# Nanobody replacements against a KTSC domain protein from Bacillota

Target sequence: MSWIIASSTTVARFRYHLETQILEIEFKSGTVYRYFDVPSIVYKNFVNQVDSGGSAGQYFNAHIRGCFRYARV

Starting nanobody, numbered sequentially along the chain: QVQLVESGGGSVQPGESLRLSCQASGRTFPKYSIAWYRQAPGKQRELVARIFRNGAMEYGDSAWGRFTISRDNTRNTVYLQMTSLNVEDTAVYYCNGNPNNDFFYESEDDYWGRGTQVTVSS

This is the structural model for those sequences.
Amino acid sequence: MSWIIASSTTVARFRYHLETQILEIEFKSGTVYRYFDVPSIVYKNFVNQVDSGGSAGQYFNAHIRGCFRYARV
Amino acid sequence: QVQLVESGGGSVQPGESLRLSCQASGRTFPKYSIAWYRQAPGKQRELVARIFRNGAMEYGDSAWGRFTISRDNTRNTVYLQMTSLNVEDTAVYYCNGNPNNDFFYESEDDYWGRGTQVTVSS
Repeated sequence: MSWIIASSTTVARFRYHLETQILEIEFKSGTVYRYFDVPSIVYKNFVNQVDSGGSAGQYFNAHIRGCFRYARV
Repeated sequence: QVQLVESGGGSVQPGESLRLSCQASGRTFPKYSIAWYRQAPGKQRELVARIFRNGAMEYGDSAWGRFTISRDNTRNTVYLQMTSLNVEDTAVYYCNGNPNNDFFYESEDDYWGRGTQVTVSS
């Protein structure tokens, strides 16, 4: 398990636990959320967005926000 | 063809620091993400850190808060700065290049160095 440090104005870092399908996102505000039942393909595309120089915040808003149950950590 | 050569390993005491270097022949670092993996005796190989093509970074649990990955494009070299070393960090450290950008699984197309030994003992 590993943290990815995002170069983004909104997302600071994120990590994914494959076995439990939990995506954990820390925002630049310092707030951390756990998103539940996140398919591994959603996480893989999130990583590919970051690797290609795309915005982590834009990916979050388009594909994660409002799509999965979550809890504030 | 890419050859990855690790250096900077050695023996140190707990609490000390080391800097590992991974240099690529053929000037291909900008095309690949570069990662450091390690393998201790009797353990599975694990991700330590990765630097993505655009400069974003990933850190494994074993490295978090203690290790820093960086890239020097003028020297085609990726560094792993290790601080606060402890006995559990004893392992062979391998440099890895991932041309297929498949970050879940190792690929047959990955490039691996031969490894550099890091030993932490009092």

All structures and binding changes described here were computed by prediction, and none was measured.

## E58Q and F103N

The nanobody's Glu58, in CDR2, hydrogen-bonded to target Ser2 and lay against Ile4, while Phe103, in CDR3, covered target Val47 and Asp51. With both replaced, predicted binding was reduced, and the starting design remained the incumbent. The mutant could not be placed reliably, leaving the cause unresolved.

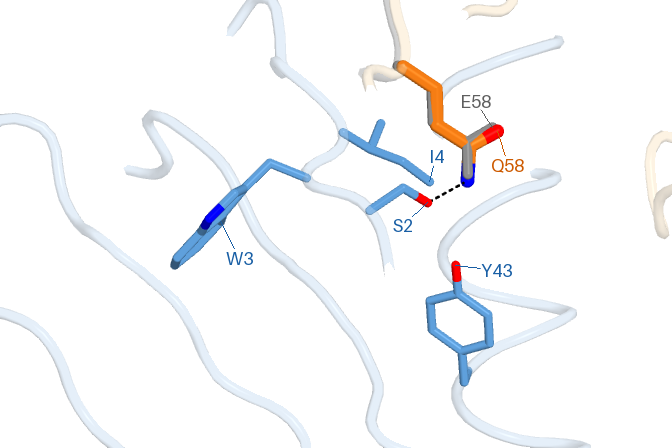
E58Q near target Ser2, Trp3, Ile4 and Tyr43, with the old side chain gray, the new one orange and target residues blue. The close-ups each come from a single predicted structure, whose polar contacts are dashed; some don't hold up in repeat predictions, and the text doesn't count them.

## A56L and M57L

In CDR2, Ala56 only grazed target Ile5 and Val50, and Met57 paired with Ile5 backbone to backbone. The mutant ranked far higher and became the incumbent.

Leu57 kept the pairing, while Leu56 reached target Ile4, Val50 and Asp51. Backbone hydrogen bonds to Asp51 formed from binder residues 54–56, although Arg53 lost its salt bridge and backbone bond there, and Asn54 its bond to target Val50. Leu56 plausibly filled a hydrophobic space left open by alanine, but the replacements were not separated.

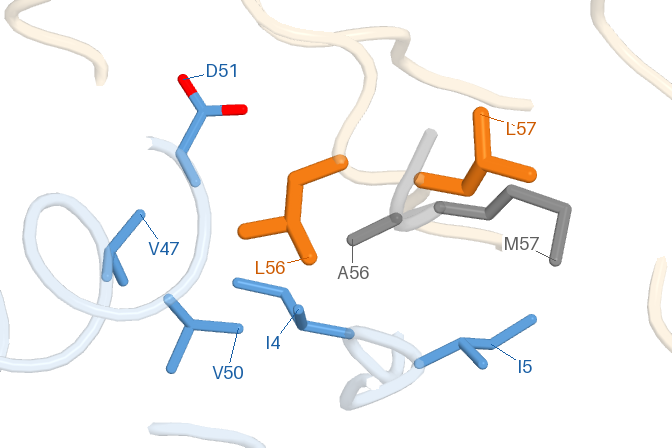
A56L and M57L beside target Ile4, Ile5, Val47, Val50 and Asp51.

## E58Q, Y59M, D102E and F103V

In CDR2, Glu58 lay along target Ser2, Trp3 and Ile4, and Tyr59 paired with the Trp3 backbone and touched Ile5. In CDR3, Asp102 had no lasting contact, and Phe103 now rested on target Tyr43 and Val47. Predicted binding improved, and all four replacements were kept.

Gln58 and Met59 preserved their predecessors' hydrogen bonds, Glu102 brushed target Lys44, and Val103 met Tyr43, Lys44 and Val47. The binder's Asn101 also bonded to Asp51. No replacement could be credited alone, but Gln58 was evidently tolerable here.

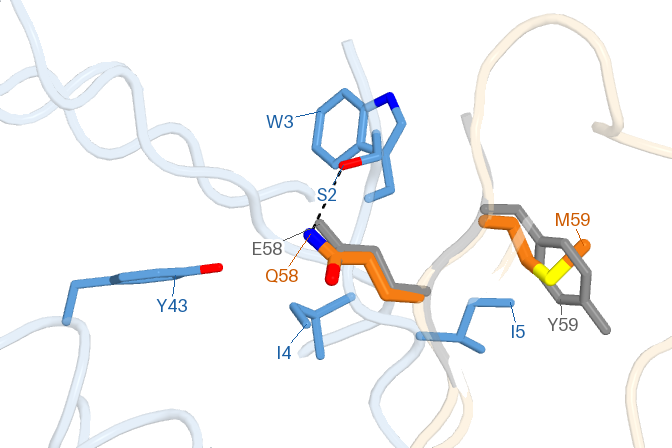
E58Q and Y59M along target Ser2, Trp3, Ile4 and Ile5.

## L56F and L57F

The binder's Leu56 sat among target Ile4, Val47, Val50 and Asp51, with Leu57 paired to Ile5. Two phenylalanines were computed to be strongly unfavorable, and the leucines stayed. No dependable complex emerged; a ring may have been too bulky for the space around position 56.

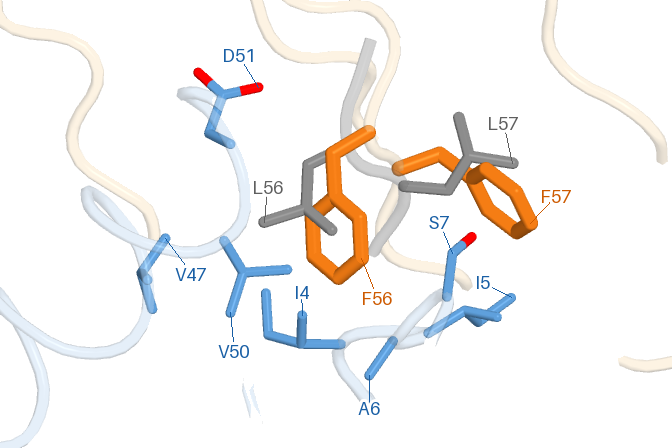
L56F and L57F laid onto the earlier pose, near target Ile4, Ile5, Val47, Val50 and Asp51.

## N54P

Asn54 of CDR2 touched target Asp51 and hydrogen-bonded to it, partly through its own backbone. The proline mutant ranked far lower and was dropped, its position on the target uncertain. Proline lacks an amide hydrogen and restricts the backbone, either of which could have disrupted the loop around Asp51.

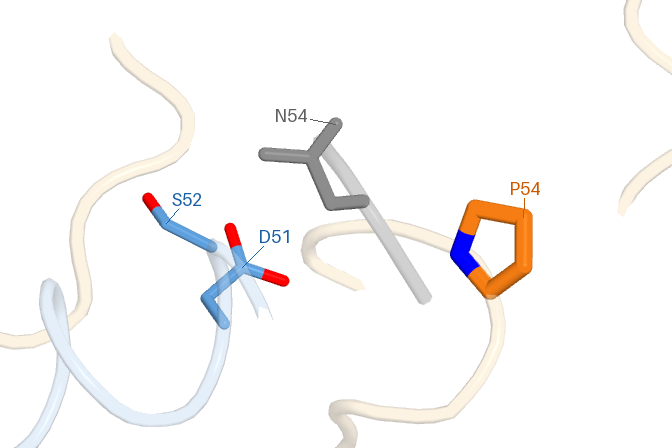
N54P laid onto the earlier pose, beside target Asp51 and Ser52.

## Y105P

Tyr105 of CDR3 made only glancing contact with target Leu18. Predicted binding was improved by proline, which entered the incumbent. Pro105 had no persistent target contact, so the contacts did not explain the gain, though it may have stiffened the loop.

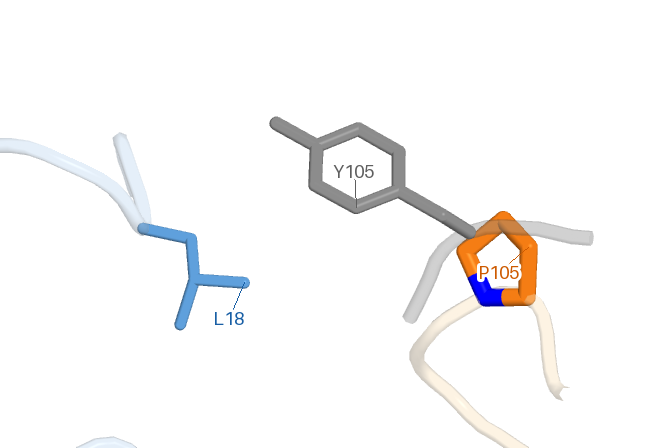
Y105P near target Leu18.

## N54P with Pro105 present

The binder's Asn54 still held target Asp51 when this replacement recurred. Predicted binding fell sharply, and asparagine stayed. Again no reliable arrangement was found, suggesting that the altered CDR3 could not compensate.

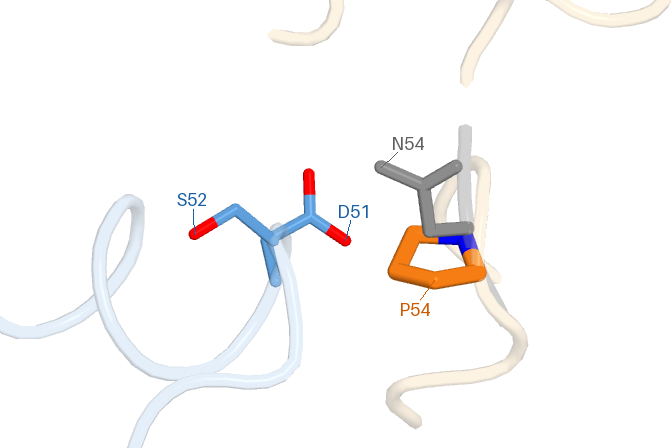
N54P beside target Asp51 and Ser52.

## L57I

The binder's Leu57 engaged target Ile5 through its backbone. Isoleucine left predicted binding essentially unchanged and was not adopted. Ile57 kept the pairing and gained contact with Ile5 as the binder's Met59 lost it, apparently an even exchange.

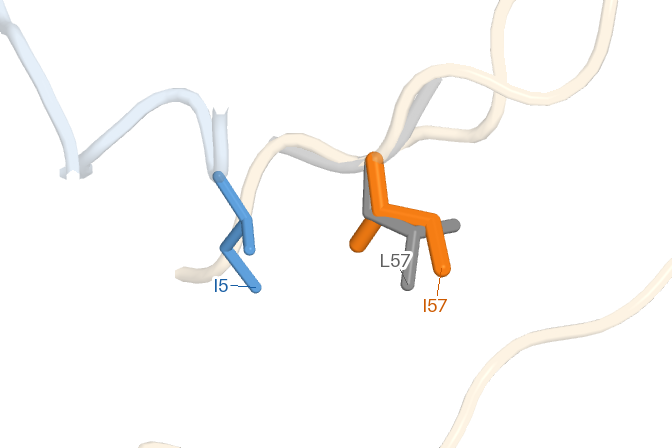
L57I beside target Ile5.

## G55Y and V103T

Gly55 of CDR2 made a backbone hydrogen bond to target Asp51, and Val103 of CDR3 lay against target Tyr43, Lys44 and Val47. This mutant ranked lower, so the incumbent stood.

Tyr55 lost the bond and scarcely reached Asp51. Thr103 hydrogen-bonded to Tyr43 but left Lys44 and Val47. The loop may have needed glycine's flexibility, although the pairing of replacements prevented a firm assignment.

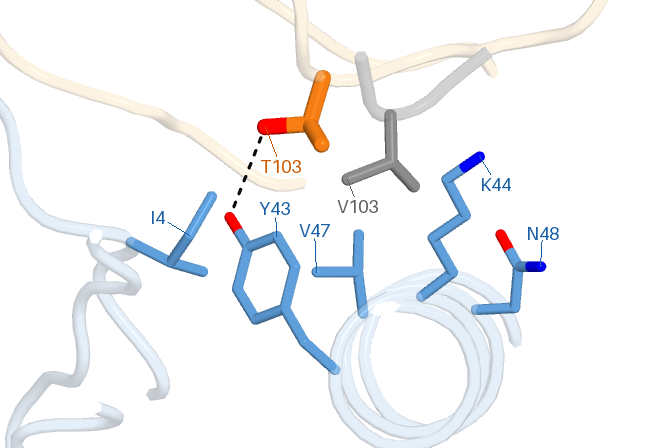
V103T near target Tyr43, Lys44 and Val47.

## N54H and V103E

The binder's Asn54 bonded to target Asp51, while Val103 contacted the helix bearing target Tyr43, Lys44 and Val47. The combination was computed to be favorable and became the incumbent.

His54 kept its backbone bond to Asp51, and the binder's Arg53 regained one. Glu103, like threonine before it, hydrogen-bonded to Tyr43 and left Lys44 and Val47. That bond had thus appeared in both a loss and a gain, so the fuller backbone grip on Asp51 was a plausible, though unisolated, explanation.

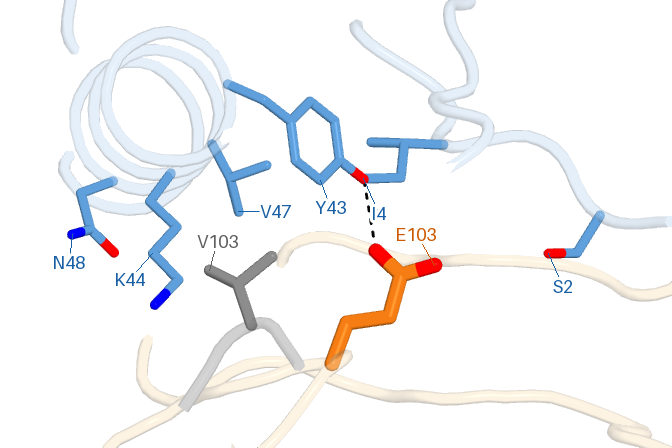
V103E near target Tyr43, Lys44 and Val47.

## E106V

Glu106 of CDR3 formed a salt bridge with target Lys44. Predicted binding was about the same with valine, and the incumbent was retained. Val106 made no sustained contact. The bridge seemed dispensable, perhaps because the binder's Glu102 could also pair with Lys44.

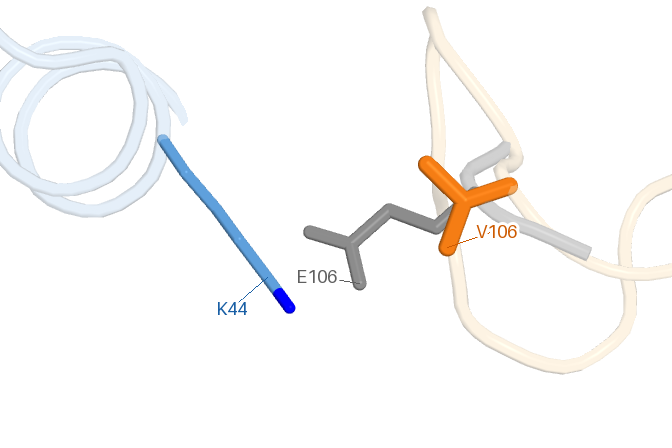
E106V near target Lys44.

## F52I, L57N, E103D and F104Y

In CDR2, Phe52 covered target Ile4, Val47 and Asp51, and Leu57 paired with Ile5. In CDR3, Glu103 bonded to target Tyr43, and Phe104 lay against Leu18 and Tyr43. The mutant ranked much lower and was discarded. With four replacements and no trustworthy complex, the cause remained open, although lost hydrophobic coverage was a candidate.

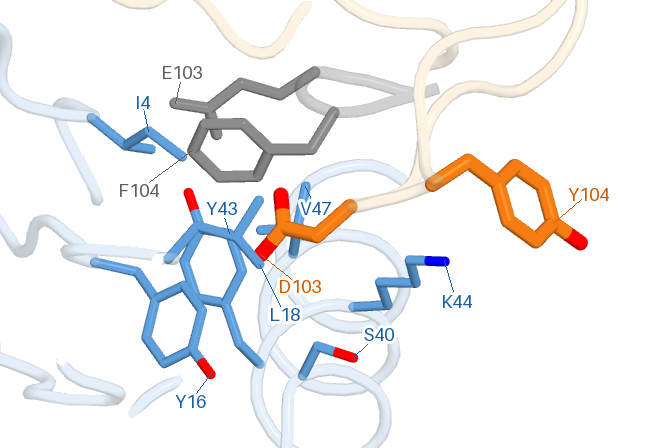
E103D and F104Y laid onto the earlier pose, near target Leu18, Tyr43, Lys44 and Val47.

## F52V and E102D

The binder's Phe52 spanned target Ile4, Val47 and Asp51, and Glu102 formed a salt bridge with target Lys44. Shortening both greatly reduced predicted binding, and neither replacement was kept. The mutant's placement was doubtful. Since earlier designs had accommodated Asp102, suspicion fell mainly on the missing ring.

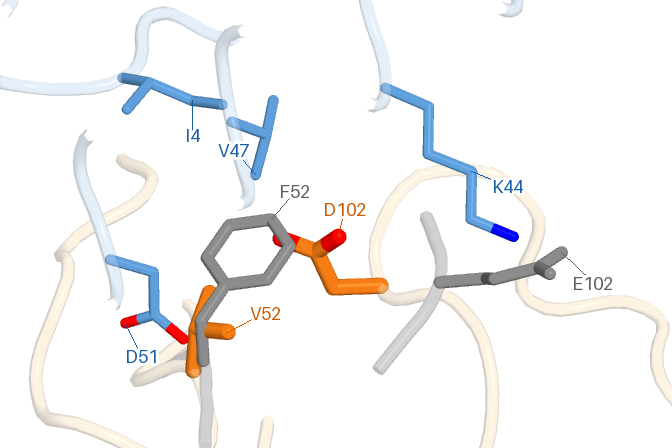
F52V and E102D near target Ile4, Lys44, Val47 and Asp51.

## L56I

The binder's Leu56 contacted target Ile4, Val50 and Asp51. Its isomer ranked lower, and leucine stayed. Ile56 retained Val50 and Asp51 but missed Ile4, and the binder's Arg53 lost its bond to Asp51. Branching nearer the backbone probably suited this space less well, despite similar size and hydrophobicity.

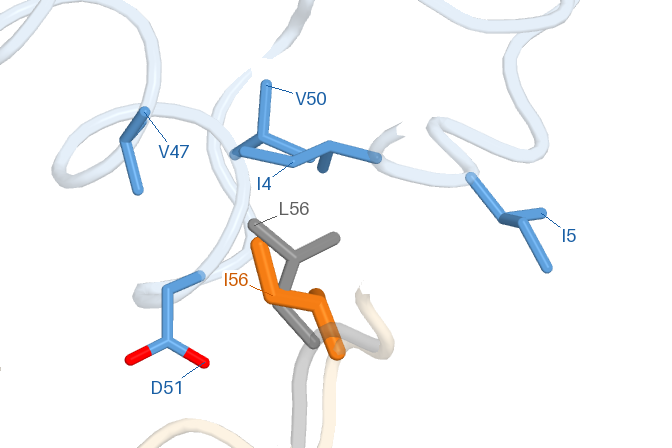
L56I among target Ile4, Ile5, Val47, Val50 and Asp51.

## F52L and L56G

The binder's Phe52 and Leu56 shared target Ile4 and Asp51, and reached Val47 and Val50 respectively. The mutant was computed to be highly unfavorable and was set aside.

Leu52 touched only Asp51, and Gly56 kept only its backbone bond. New contacts from the binder's Leu57 to Ile5 and Asn101 to Asn48 apparently could not offset uncovering the hydrophobic patch.

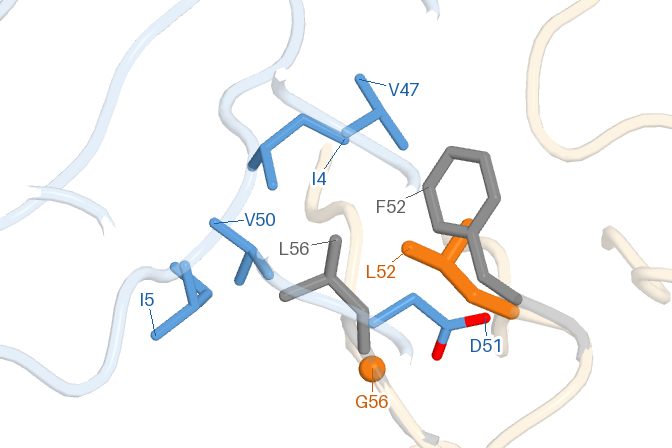
F52L and L56G beside target Ile4, Val47, Val50 and Asp51.

## H54S and E106D

The binder's His54 rested on target Asp51 and bonded to it, while Glu106 paired with target Lys44. Predicted binding dropped steeply, leaving the incumbent in place.

Ser54 added hydrogen bonds to Asp51, but binder residues 53, 55 and 56 lost theirs. Asp106 lost the salt bridge. Because that loss had been harmless with valine, the disturbed CDR2 loop was the likelier cause.

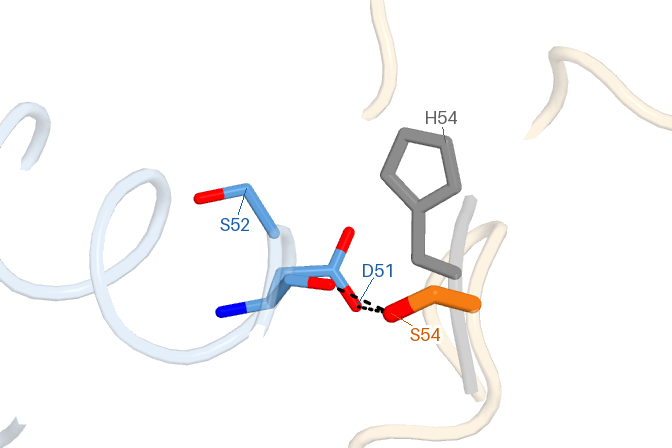
H54S beside target Asp51 and Ser52.

## Q58F

The binder's Gln58 hydrogen-bonded to target Ser2 and touched Ile4. The phenylalanine mutant ranked far lower and was not retained. Phe58 lay along Ser2, Trp3 and Ile4 without the hydrogen bond, and the framework's Asp61 lost its backbone pairing with target Met1. The ring may have unsettled the end of the target strand.

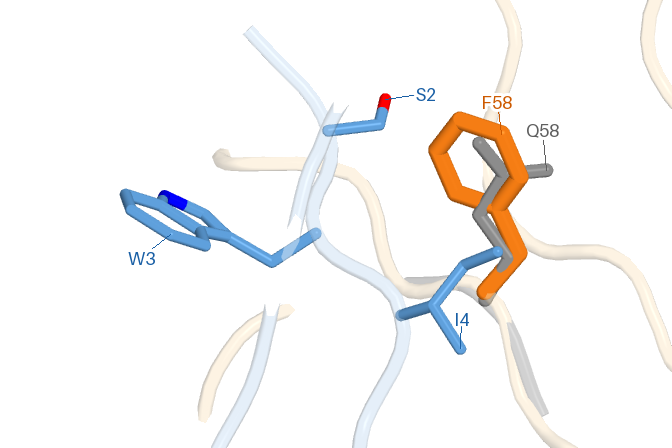
Q58F along target Ser2, Trp3 and Ile4.

## L56E

The binder's Leu56 nestled against target Ile4, Val50 and Asp51. Glutamate severely reduced predicted binding and was rejected. No credible complex was obtained, consistent with the cost of putting a negative charge among hydrophobic residues and beside an aspartate.

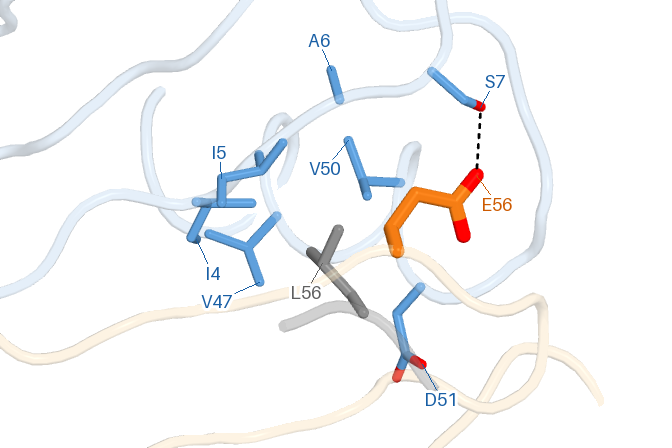
L56E near target Ile4, Ile5, Val47, Val50 and Asp51.

## The final design

The best design carried N54H, A56L, M57L, E58Q, Y59M, D102E, F103E and Y105P. It ranked far above the start, with a confidently predicted interface.

Final sequence: QVQLVESGGGSVQPGESLRLSCQASGRTFPKYSIAWYRQAPGKQRELVARIFRHGLLQMGDSAWGRFTISRDNTRNTVYLQMTSLNVEDTAVYYCNGNPNNEEFPESEDDYWGRGTQVTVSS

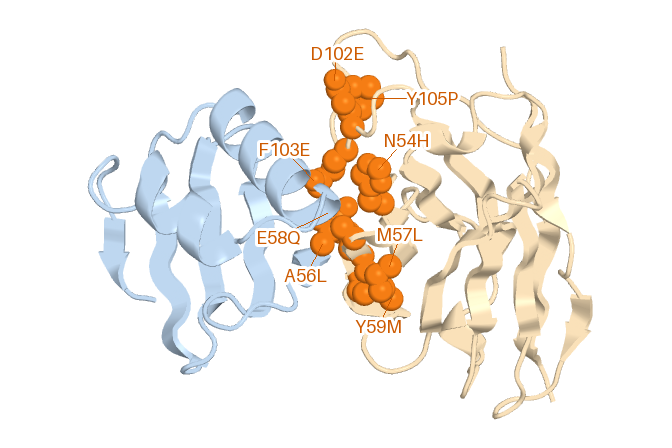
The final complex, with the target pale blue, the binder pale orange and side chains that differ from the start as orange spheres.

## What the predictions favored

The predictions favored a binder that covered target Ile4, Val47 and Val50 with an aromatic Phe52 and a well-fitted Leu56. Every mutant that changed either residue ranked lower, although Phe52 was never replaced alone. They also favored a CDR2 loop that wrapped target Asp51 in backbone hydrogen bonds from residues 53–56, with histidine or asparagine at 54 and glycine at 55.

Binder positions 57, 59 and 61 paired through their backbones with target Ile5, Trp3 and Met1. Position 57 accepted leucine or isoleucine, while 58 appeared to need a polar partner for Ser2. The framework's Trp64, never varied, lay against target Trp3, Ile5 and Arg13.

CDR3 seemed more permissive. In the best design, Glu103 and Phe104 met target Tyr43, Glu102 and the dispensable Glu106 paired with Lys44, and Pro105 helped without a steady contact. The clearest replacements to avoid, by these predictions, were proline at 54, glutamate or isoleucine at 56, and phenylalanine at 58.